The target is a ubiquitin-like protease family profile domain-containing protein from Neoptera, and the sequence used here may be just one domain of it. Its binding site is made mostly of loops, with a short stretch of helix at one edge. The binder is a 64-residue miniprotein with an N-terminal loop and two helices. Structures and binding outcomes alike are a model's in silico predictions, not measurements.

Target sequence: MNELPQRPLTETDLLKYVKKWNIRGFRGIFSRDTLPKVIHKNEKGIINLDDSSGQGTHWVAYSKRNKLVKYFDSYGDLRPPIEVEMYLSSNRGVIQYNYKRYQHMNSVNCGHLCLLFLKGEIE

Starting binder: EPDVFPLLSRPFQRRFPEGLRRFRRQVDEAAARGDVERSREVHRDSLRFRARAREEALREVAAQ

Backbone model:
């Protein structure tokens, strides 16, 4: 957290830290419209839930190991969009949602928290 | 950085969680129907709602 930029993270930032922290099994960063067809047996990734109107970018993350898919949303209040759920369950997976809120009202750190989740430092 | 939510007006403190609960219900309803377009719309609206709420919250704190 302290070594990360003190600003909203871009896709480039996320990729840099995934590589720097050697997050194994990382497949990529997707939007709702660029998801692959089928999730691998073991896979981690980040998804941009932003719409094309551009007022808010919200990063979420997932970590699949065998049949268990952990879904992380630092806001902690909504299930994923349907197309994301279809992808996450596309290879016999059962989705475990996190409903724990990690962000303060005045913070912009959803990307930071996604990286910590993928690193295994938070649930 | 401390959470500013406790410093905000009582109407704001009531309205913001009510909005979040409504979006959660709407997403859950869309998922139950398989309504992909509605699910996308509610998620988009939720993100916009949060962005507007954050801007309003920061303005209110700065005015104190």
């Amino acid at each position: 957290m302290n070594e990360l930029p003190q600003r909203p993270l871009t896709e480039t930032d996320l990729l840099k830290y995934v590589k720097k922290w050697n997050i194994r099994g990382f497949r990529g960063i997707f939007s709702r419209d660029t998801l692959p067809k089928v999730i691998h047996k073991n896979e981690k990734g980040i998804i941009n839930l932003d719409d094309s109107s551009g007022q808010g970018t919200h990063w979420v993350a997932y970590s699949k190991r065998n049949k268990l898919v952990k879904y992380f949303d630092s806001y902690g209040d909504l299930r994923p969009p349907i197309e994301v759920e279809m992808y996450l369950s596309s290879n016999r997976g059962v989705i475990q949602y996190n409903y724990k809120r990690y962000q303060h009202m005045n913070s912009v750190n959803c990307g930071h928290l996604c990286l910590l989740f993928l690193k295994g430092e938070i649930e | 950085e401390p959470d500013v939510f406790p410093l905000l007006s009582r109407p704001f403190q009531r309205r913001f969680p009510e909005g979040l609960r409504r979006f959660r219900r709407q997403v859950d309803e869309a998922a139950a129907r398989g309504d992909v377009e509605r699910s996308r719309e509610v998620h988009r609206d939720s993100l916009r709602f949060r962005a507007r709420a954050r801007e309003e919250a920061l303005r209110e704190v700065a005015a104190q």

The middle of the site is the target segment from Tyr75 to Pro81, which includes Asp77, Leu78 and Arg79. Both binder helices lie against it. At one end, the start of the binder's second helix meets target Ile82 and Glu83. At the other, the binder's N-terminal loop reaches target His104, Met105 and Asn106. Each mutant is made from the best design so far, called the template, and is compared with it. Mutations always refer to binder residues.

Val36Leu ranks far worse than the starting design. Val36, early in the second helix, rests against target Ile82. Leucine keeps the hydrophobic character and adds a little reach, yet the model can no longer place the binder reliably, so there are no new contacts to explain the drop. The starting design remains the template.

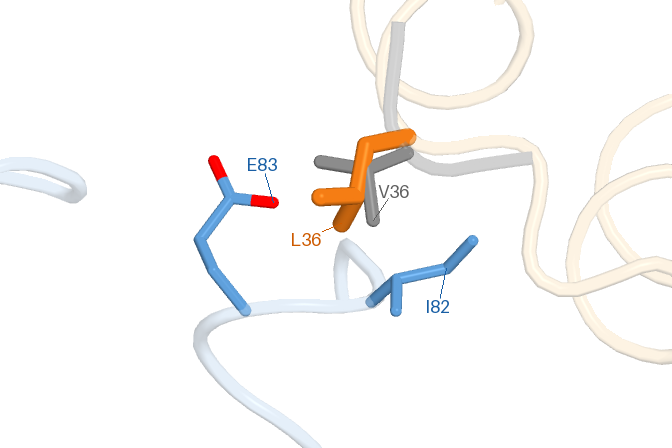
Val36Leu beside target Ile82 and Glu83, with the old side chain in gray, the new one in orange and the target's residues in blue. Dashes in these pictures mark polar contacts in a single prediction; a bond that most other predictions lack is treated as absent in the text.

With Ala31Leu, the modelled interaction gets much weaker. Ala31 lies late in the first helix, where its methyl group meets target Arg79. The mutant has no dependable binding pose. A leucine may be too bulky for so close an approach, although that is only an inference.

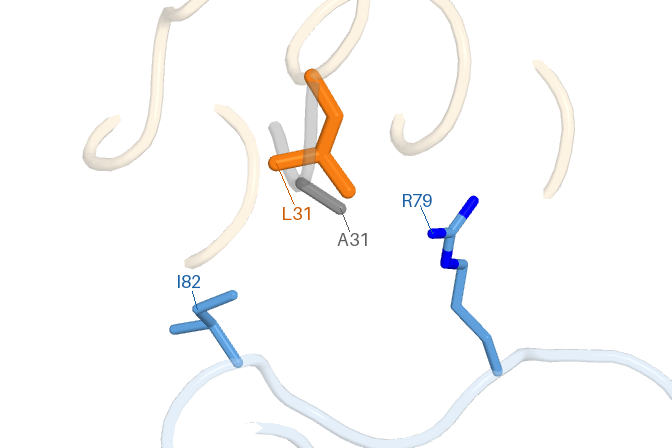
Ala31Leu, shown with target Arg79 and Ile82.

Ala31Gly also ranks far worse, and again the binder's position is uncertain. Glycine removes the methyl group that touches target Arg79 and tends to destabilize a helix. Taken with the leucine result, this suggests that the position suits a small side chain that supports helical structure. Ala31 stays.

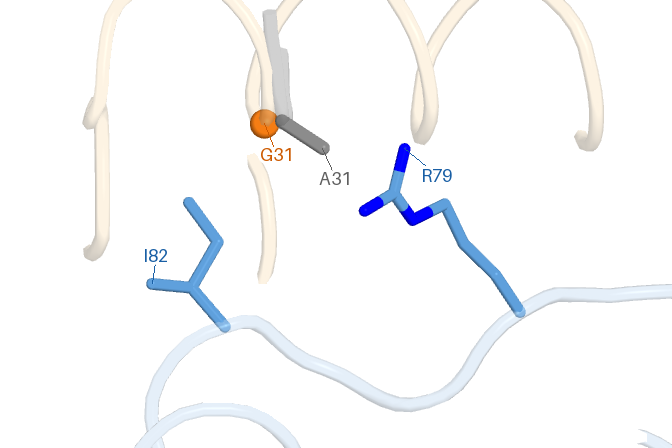
Ala31Gly, shown with target Arg79 and Ile82.

The combination Phe5Tyr/Arg44Glu/Arg50Gly ranks well below the template. Binder Phe5 and Arg44 only graze target Met105 and Asp51, respectively. Binder Arg50 does more, lying against target Tyr75 and forming a salt bridge with Asp77. Glycine can do neither, and Glu44 would bring a negative charge near an acidic target residue. Either could hurt, but the mutant yields no trustworthy pose and the effects cannot be separated.

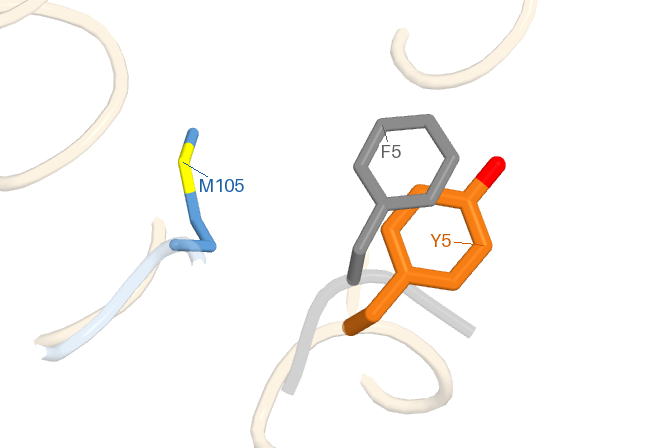
Phe5Tyr near target Met105, with the mutant laid onto the earlier design's pose.

For Pro2Arg/Phe5Tyr/Phe16Lys/Arg44Trp, the modelled interaction is much weaker. In the template, the backbone of Pro2 hydrogen-bonds to target Asn106, and Phe16 in the first helix rests on target Met105. Lys16 puts a charge where a hydrophobic ring was, which is one plausible cost. The other mutations alter residues with only marginal contact. With no settled pose to inspect, none can be singled out, and none is kept.

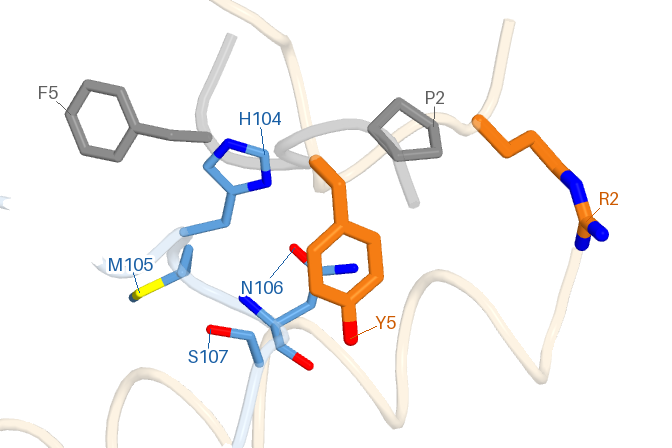
Phe5Tyr and Pro2Arg near target His104, Met105, Asn106 and Ser107, with the mutant laid onto the earlier design's pose.

Glu1Asp/Phe5Met/His43Trp/Ser46Tyr ranks better and becomes the template. Two of its mutations place large aromatic side chains on the target-facing side of the second helix. Trp43 keeps the histidine's contacts with target Leu78, Pro80 and Pro81, along with its hydrogen bond to the Arg79 backbone, and also reaches target Leu49. Ser46 hardly reached target Leu78, whereas Tyr46 lies against Tyr75, Asp77 and Leu78 and hydrogen-bonds to Asp77. Binder Leu20, Phe23 and Leu58 also gain contacts, with target Asp77, Leu78 and Asn106 respectively.

In the N-terminal loop, Asp1 trades hydrogen bonds with target His104 and Asn106 for a salt bridge with Arg101. Met5 makes no lasting contact, and binder Pro2 and Asp3 lose their hydrogen bonds to the target. Fuller coverage of the middle of the site is a likely source of the gain, but the four mutations arrive together and share the credit.

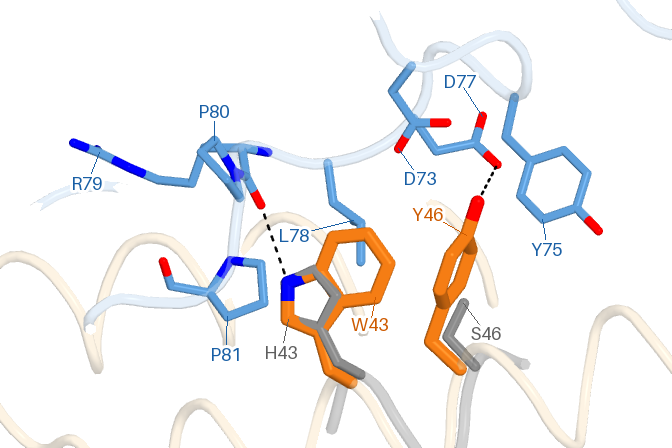
His43Trp and Ser46Tyr, shown with target Tyr75, Asp77, Leu78, Arg79, Pro80 and Pro81.

On this template, Val36Leu leaves the ranking about the same. Leucine touches target Ile82 just as valine does, and the mutation is not adopted. The same change was very costly in the starting design, so its effect depends on the rest of the binder. Perhaps the new template is anchored well enough to tolerate it.

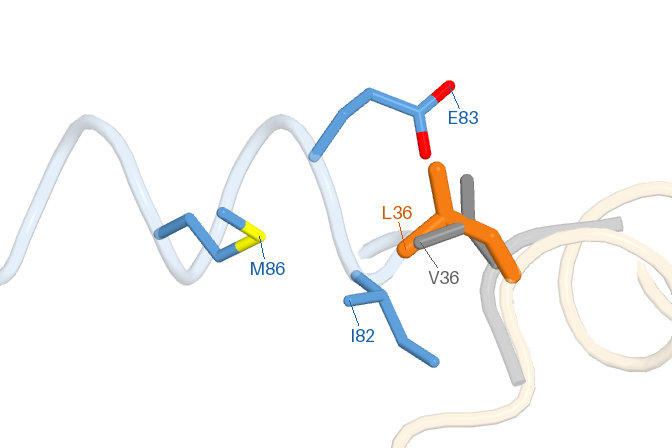
Val36Leu, shown with target Ile82, Glu83 and Met86.

Phe16Ile/Ser39Pro/Leu47Ala/Ala57Trp makes the modelled interaction far weaker. All four positions touch the target in the template: Phe16 at Met105, Ser39 at Ile82, Leu47 at His58 and Ala57 at Asn106. Proline cannot reproduce serine's hydrogen bond to the Ile82 backbone and may distort the second helix. Ala47 shortens a contacting side chain, while Trp57 greatly enlarges one. The model finds no reliable arrangement for the complex, so these remain possible causes only.

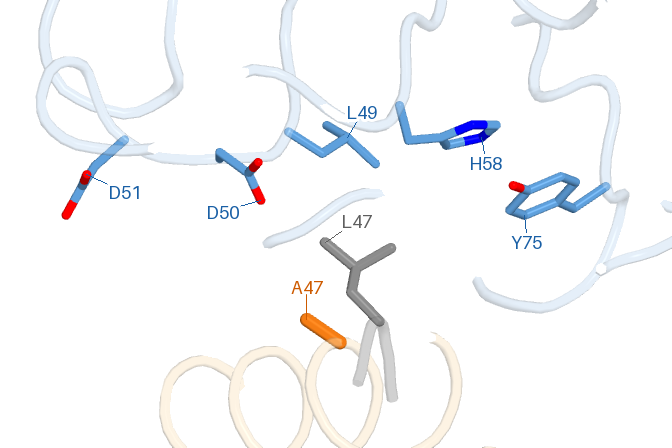
Leu47Ala, shown with target Leu49, Asp50, Asp51, His58 and Tyr75.

Phe16His/Arg24Asn/Leu58Ala ranks worse, and the binder shifts on the target. His16 loses the phenylalanine's contact with target Met105, and Ala58 loses the leucine's contact with Asn106. Asn24 gives up the arginine's reach to target Tyr99, instead touching Leu78 and hydrogen-bonding to the Asp77 backbone. Binder Asp28 gains a salt bridge with target Arg79. The new polar contacts apparently do not make up for the lost packing, and the template is unchanged.

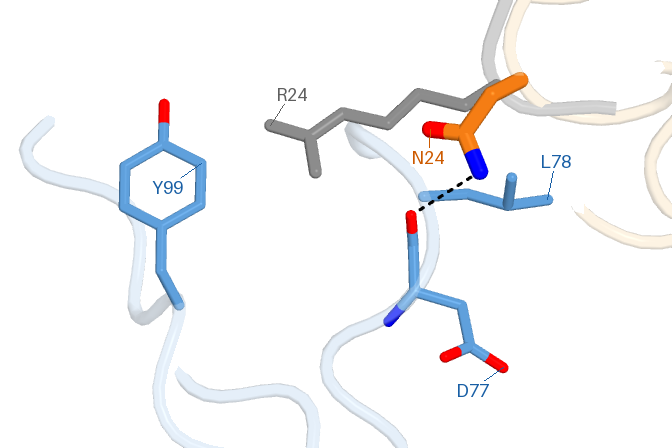
Arg24Asn, shown with target Asp77, Leu78 and Tyr99.

The single mutation Tyr46Gln ranks far worse. Glutamine still touches target Leu78, but it loses the contacts with Tyr75 and Asp77, including the hydrogen bond. Binder Arg24 leaves target Tyr99 for a salt bridge with Asp77, and binder Leu58 parts from Asn106. Since nothing else is mutated, this is direct evidence that Tyr46 matters. Its broad ring and hydroxyl group probably provide a combination of packing and hydrogen bonding that a flexible amide cannot.

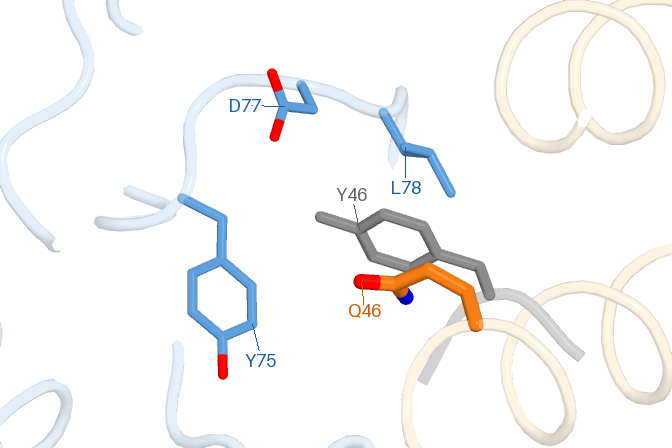
Tyr46Gln, shown with target Tyr75, Asp77 and Leu78.

Val27Ala produces no clear change in the modelled interaction. Val27, in the first helix, touches target Leu78 and Arg79, and alanine keeps only the Leu78 contact. Meanwhile binder Asp28 forms a salt bridge with Arg79, which may offset the loss. The template keeps its valine.

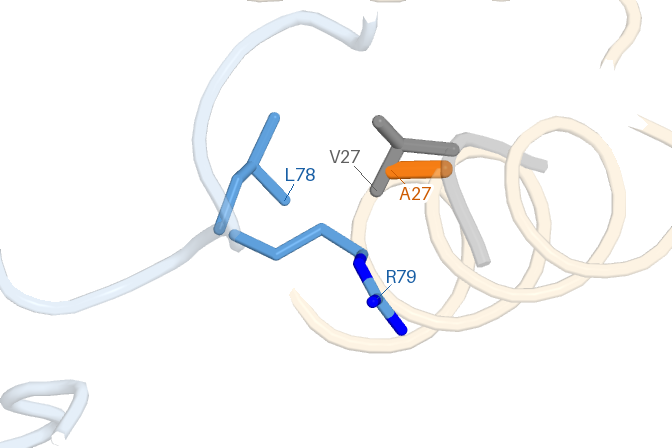
Val27Ala, shown with target Leu78 and Arg79.

Ala32Arg/Val36Leu/Glu37Ala ranks level with the template and is not carried forward. Binder positions 32 and 37 have no persistent contact with the target before or after, and Leu36 again simply takes over valine's contact with target Ile82. The result fits an interface that has hardly changed.

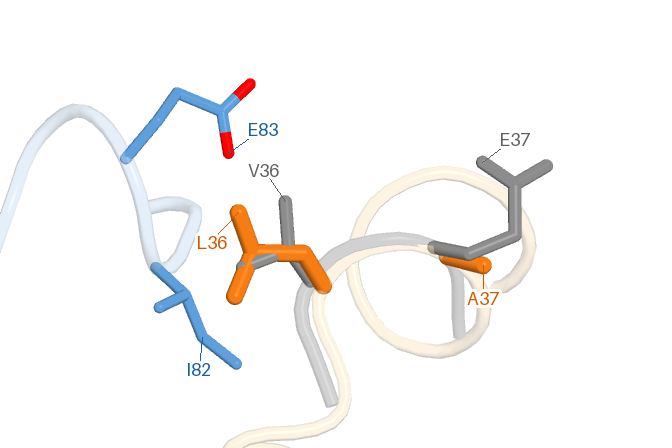
Val36Leu and Glu37Ala, shown with target Ile82 and Glu83.

The modelled interaction gets weaker with Asp1Tyr/Tyr46His/Arg54Gln. Tyr1 loses the salt bridge to target Arg101. His46 still touches target Tyr75 and Leu78 but no longer engages Asp77, and Gln54 keeps target Asn106 while losing Val108. The pose moves, and binder Leu20, Arg24 and Leu58 lose contacts as well. The loss of the Asp77 hydrogen bond echoes the glutamine mutant at position 46, although here the other mutations may contribute.

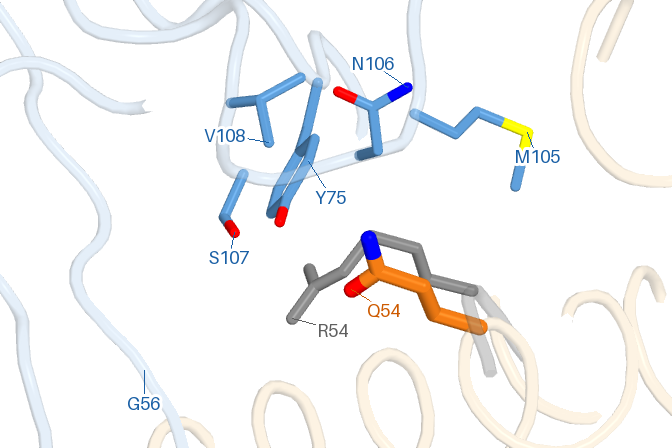
Arg54Gln, shown with target Tyr75, Met105, Asn106, Ser107 and Val108.

With Pro17Leu/Val36Leu/Ser39Asp, the modelled interaction gets stronger, and this mutant becomes the template. Asp39 retains serine's contact with target Ile82 and the hydrogen bond to its backbone, and adds a salt bridge with target Arg32. It does so despite lying near the like charge of target Glu83. Leu36 now touches Glu83 as well as Ile82, and Leu17 just brushes target Arg101.

Elsewhere, binder Asp1 and Asp3 gain backbone hydrogen bonds with target His104. Binder Phe23 loosens from target Leu78, and Trp43 gives up its Pro80 contact and its hydrogen bond to Arg79. The new salt bridge is an appealing explanation, particularly as Val36Leu alone brought no gain, but no mutant separates Ser39Asp from Pro17Leu.

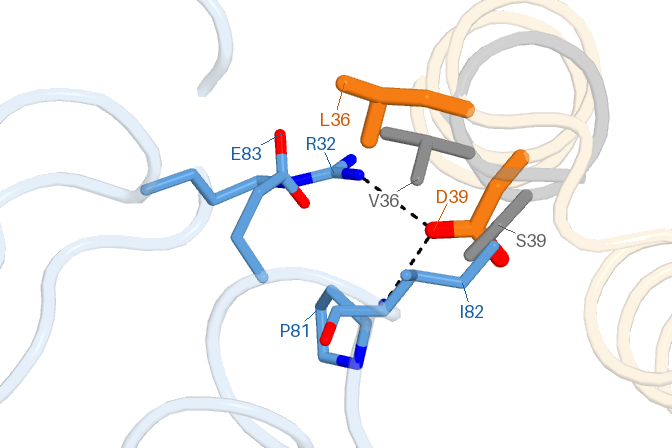
Ser39Asp and Val36Leu, shown with target Arg32, Pro81, Ile82 and Glu83.

Made on this template, Val27Ala ranks better and is carried forward. As before, alanine keeps the contact with target Leu78 and drops the one with Arg79. No new contact accounts for the improvement. A smaller side chain may let the first helix settle more comfortably, but since the same mutation was neutral earlier, any such benefit depends on the surrounding sequence.

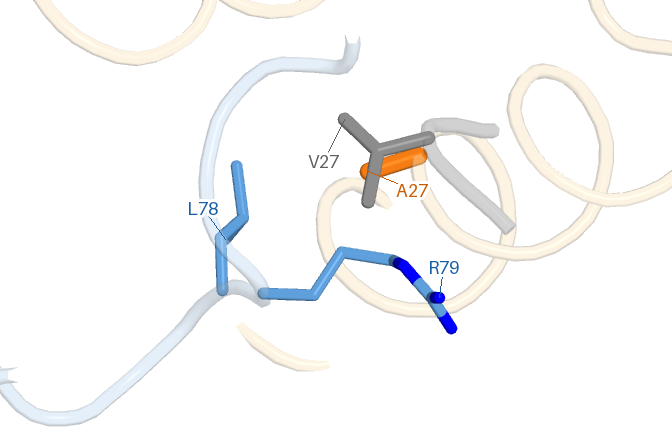
Val27Ala, shown with target Leu78 and Arg79.

Phe12Trp/Phe23Glu/Ala30Pro/Ala31Gly ranks far below the template. All four positions are in the first helix. Phe12, Phe23 and Ala30 lightly touch target Met105, Leu78 and Ile82 respectively, and Ala31 sits against Arg79. None of the replacements holds a steady contact. The binder shifts, bringing its Arg24 and Arg33 near the positive charge of target Arg79, and its N-terminal loop loses backbone hydrogen bonds to target His104 and Asn106. Adjacent proline and glycine residues probably disrupt the helix, in keeping with the earlier Ala31Gly result, though the damage may be shared among the mutations.

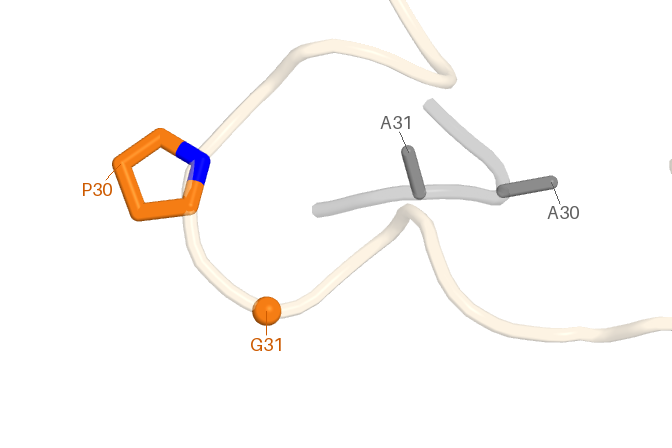
Ala31Gly and Ala30Pro, with the old binder laid onto the new pose and no target residue close enough to be drawn.

Phe16Tyr weakens the modelled interaction and is not kept. Tyrosine preserves the contact with target Met105 and adds a hydrogen bond to Asp77. Binder Arg24, Ala27 and Arg50 also gain contacts. However, binder Asp1, Pro2 and Asp3 lose their backbone hydrogen bonds to target His104 and Asn106. Accommodating the hydroxyl group may displace the N-terminal loop, so that a local gain costs more elsewhere.

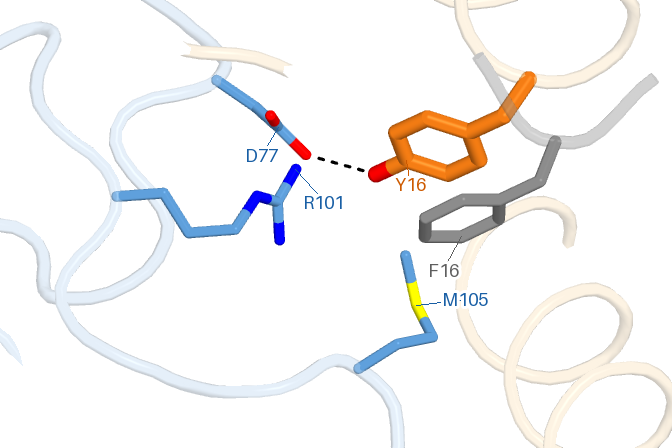
Phe16Tyr, shown with target Asp77, Arg101 and Met105.

Val4Gln/Phe16Leu/Asp28Glu/Arg44Glu ranks worse, leaving the template as it is. Leu16 still touches target Met105, Glu28 preserves the salt bridge with Arg79, and position 44 remains at the fringe of target Asp51. The clearest change is in the N-terminal loop. Val4 lies against target Asn106 and hydrogen-bonds to it through the backbone, whereas Gln4 touches Arg101 instead. Binder Pro2 and Asp3 also lose their hold on target Asn106 and His104. This loosening may outweigh new contacts from binder Arg50 and Leu58, but it cannot be assigned to one mutation.

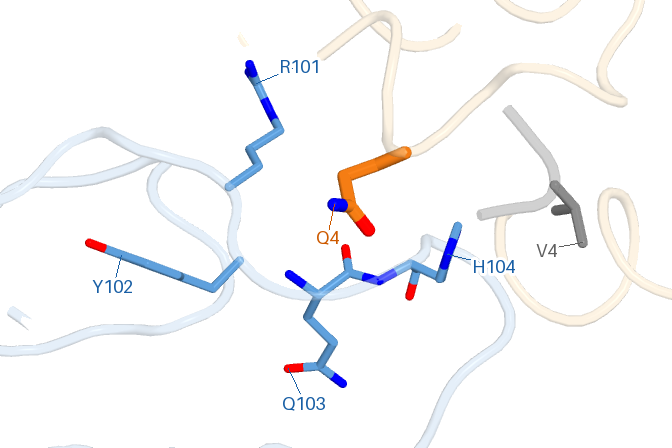
Val4Gln near target Arg101, Tyr102, Gln103 and His104, with the old binder laid onto the new pose.

The best design overall carries Glu1Asp/Phe5Met/Pro17Leu/Val27Ala/Val36Leu/Ser39Asp/His43Trp/Ser46Tyr. It ranks far better than the starting design, and its interface is predicted with confidence.

Final binder: DPDVMPLLSRPFQRRFLEGLRRFRRQADEAAARGDLERDREVWRDYLRFRARAREEALREVAAQ

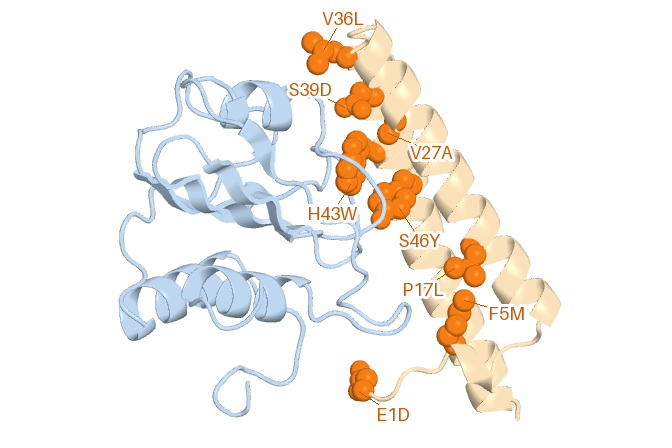
The whole final complex, with the target in pale blue, the binder in pale orange and the side chains that differ from the start as orange spheres.

Against this target, the predictions favor aromatic coverage of the middle of the site. The best-supported choice is tyrosine at binder position 46, lying across target Tyr75, Asp77 and Leu78 and hydrogen-bonding to Asp77. Beside it, binder Trp43 covers target Leu49, Leu78 and Pro81, although its contribution is never isolated. Where the first helix passes target Leu78 and Arg79, small side chains do best, with alanine at binder positions 27 and 31.

Around this core, the favored design pairs opposite charges: binder Asp28 with target Arg79, Asp39 with target Arg32, Arg40 with target Glu83, and Arg50 with target Asp77. At the far end, it holds target His104 and Asn106 through the backbone of its first four residues and through Arg54, and sets Phe16 against target Met105. No mutant that replaces Phe16 ranks as well as its template.

The predictions argue against glutamine in place of Tyr46, against leucine or glycine at position 31, and against changes that pull the N-terminal loop away without a gain to compensate. Every mutant that puts a new proline or glycine into a helix ranks far worse, though most carry other mutations too. Modest changes in size at binder positions 27 and 36 depend on the template, so they are worth retesting whenever the rest of the interface changes.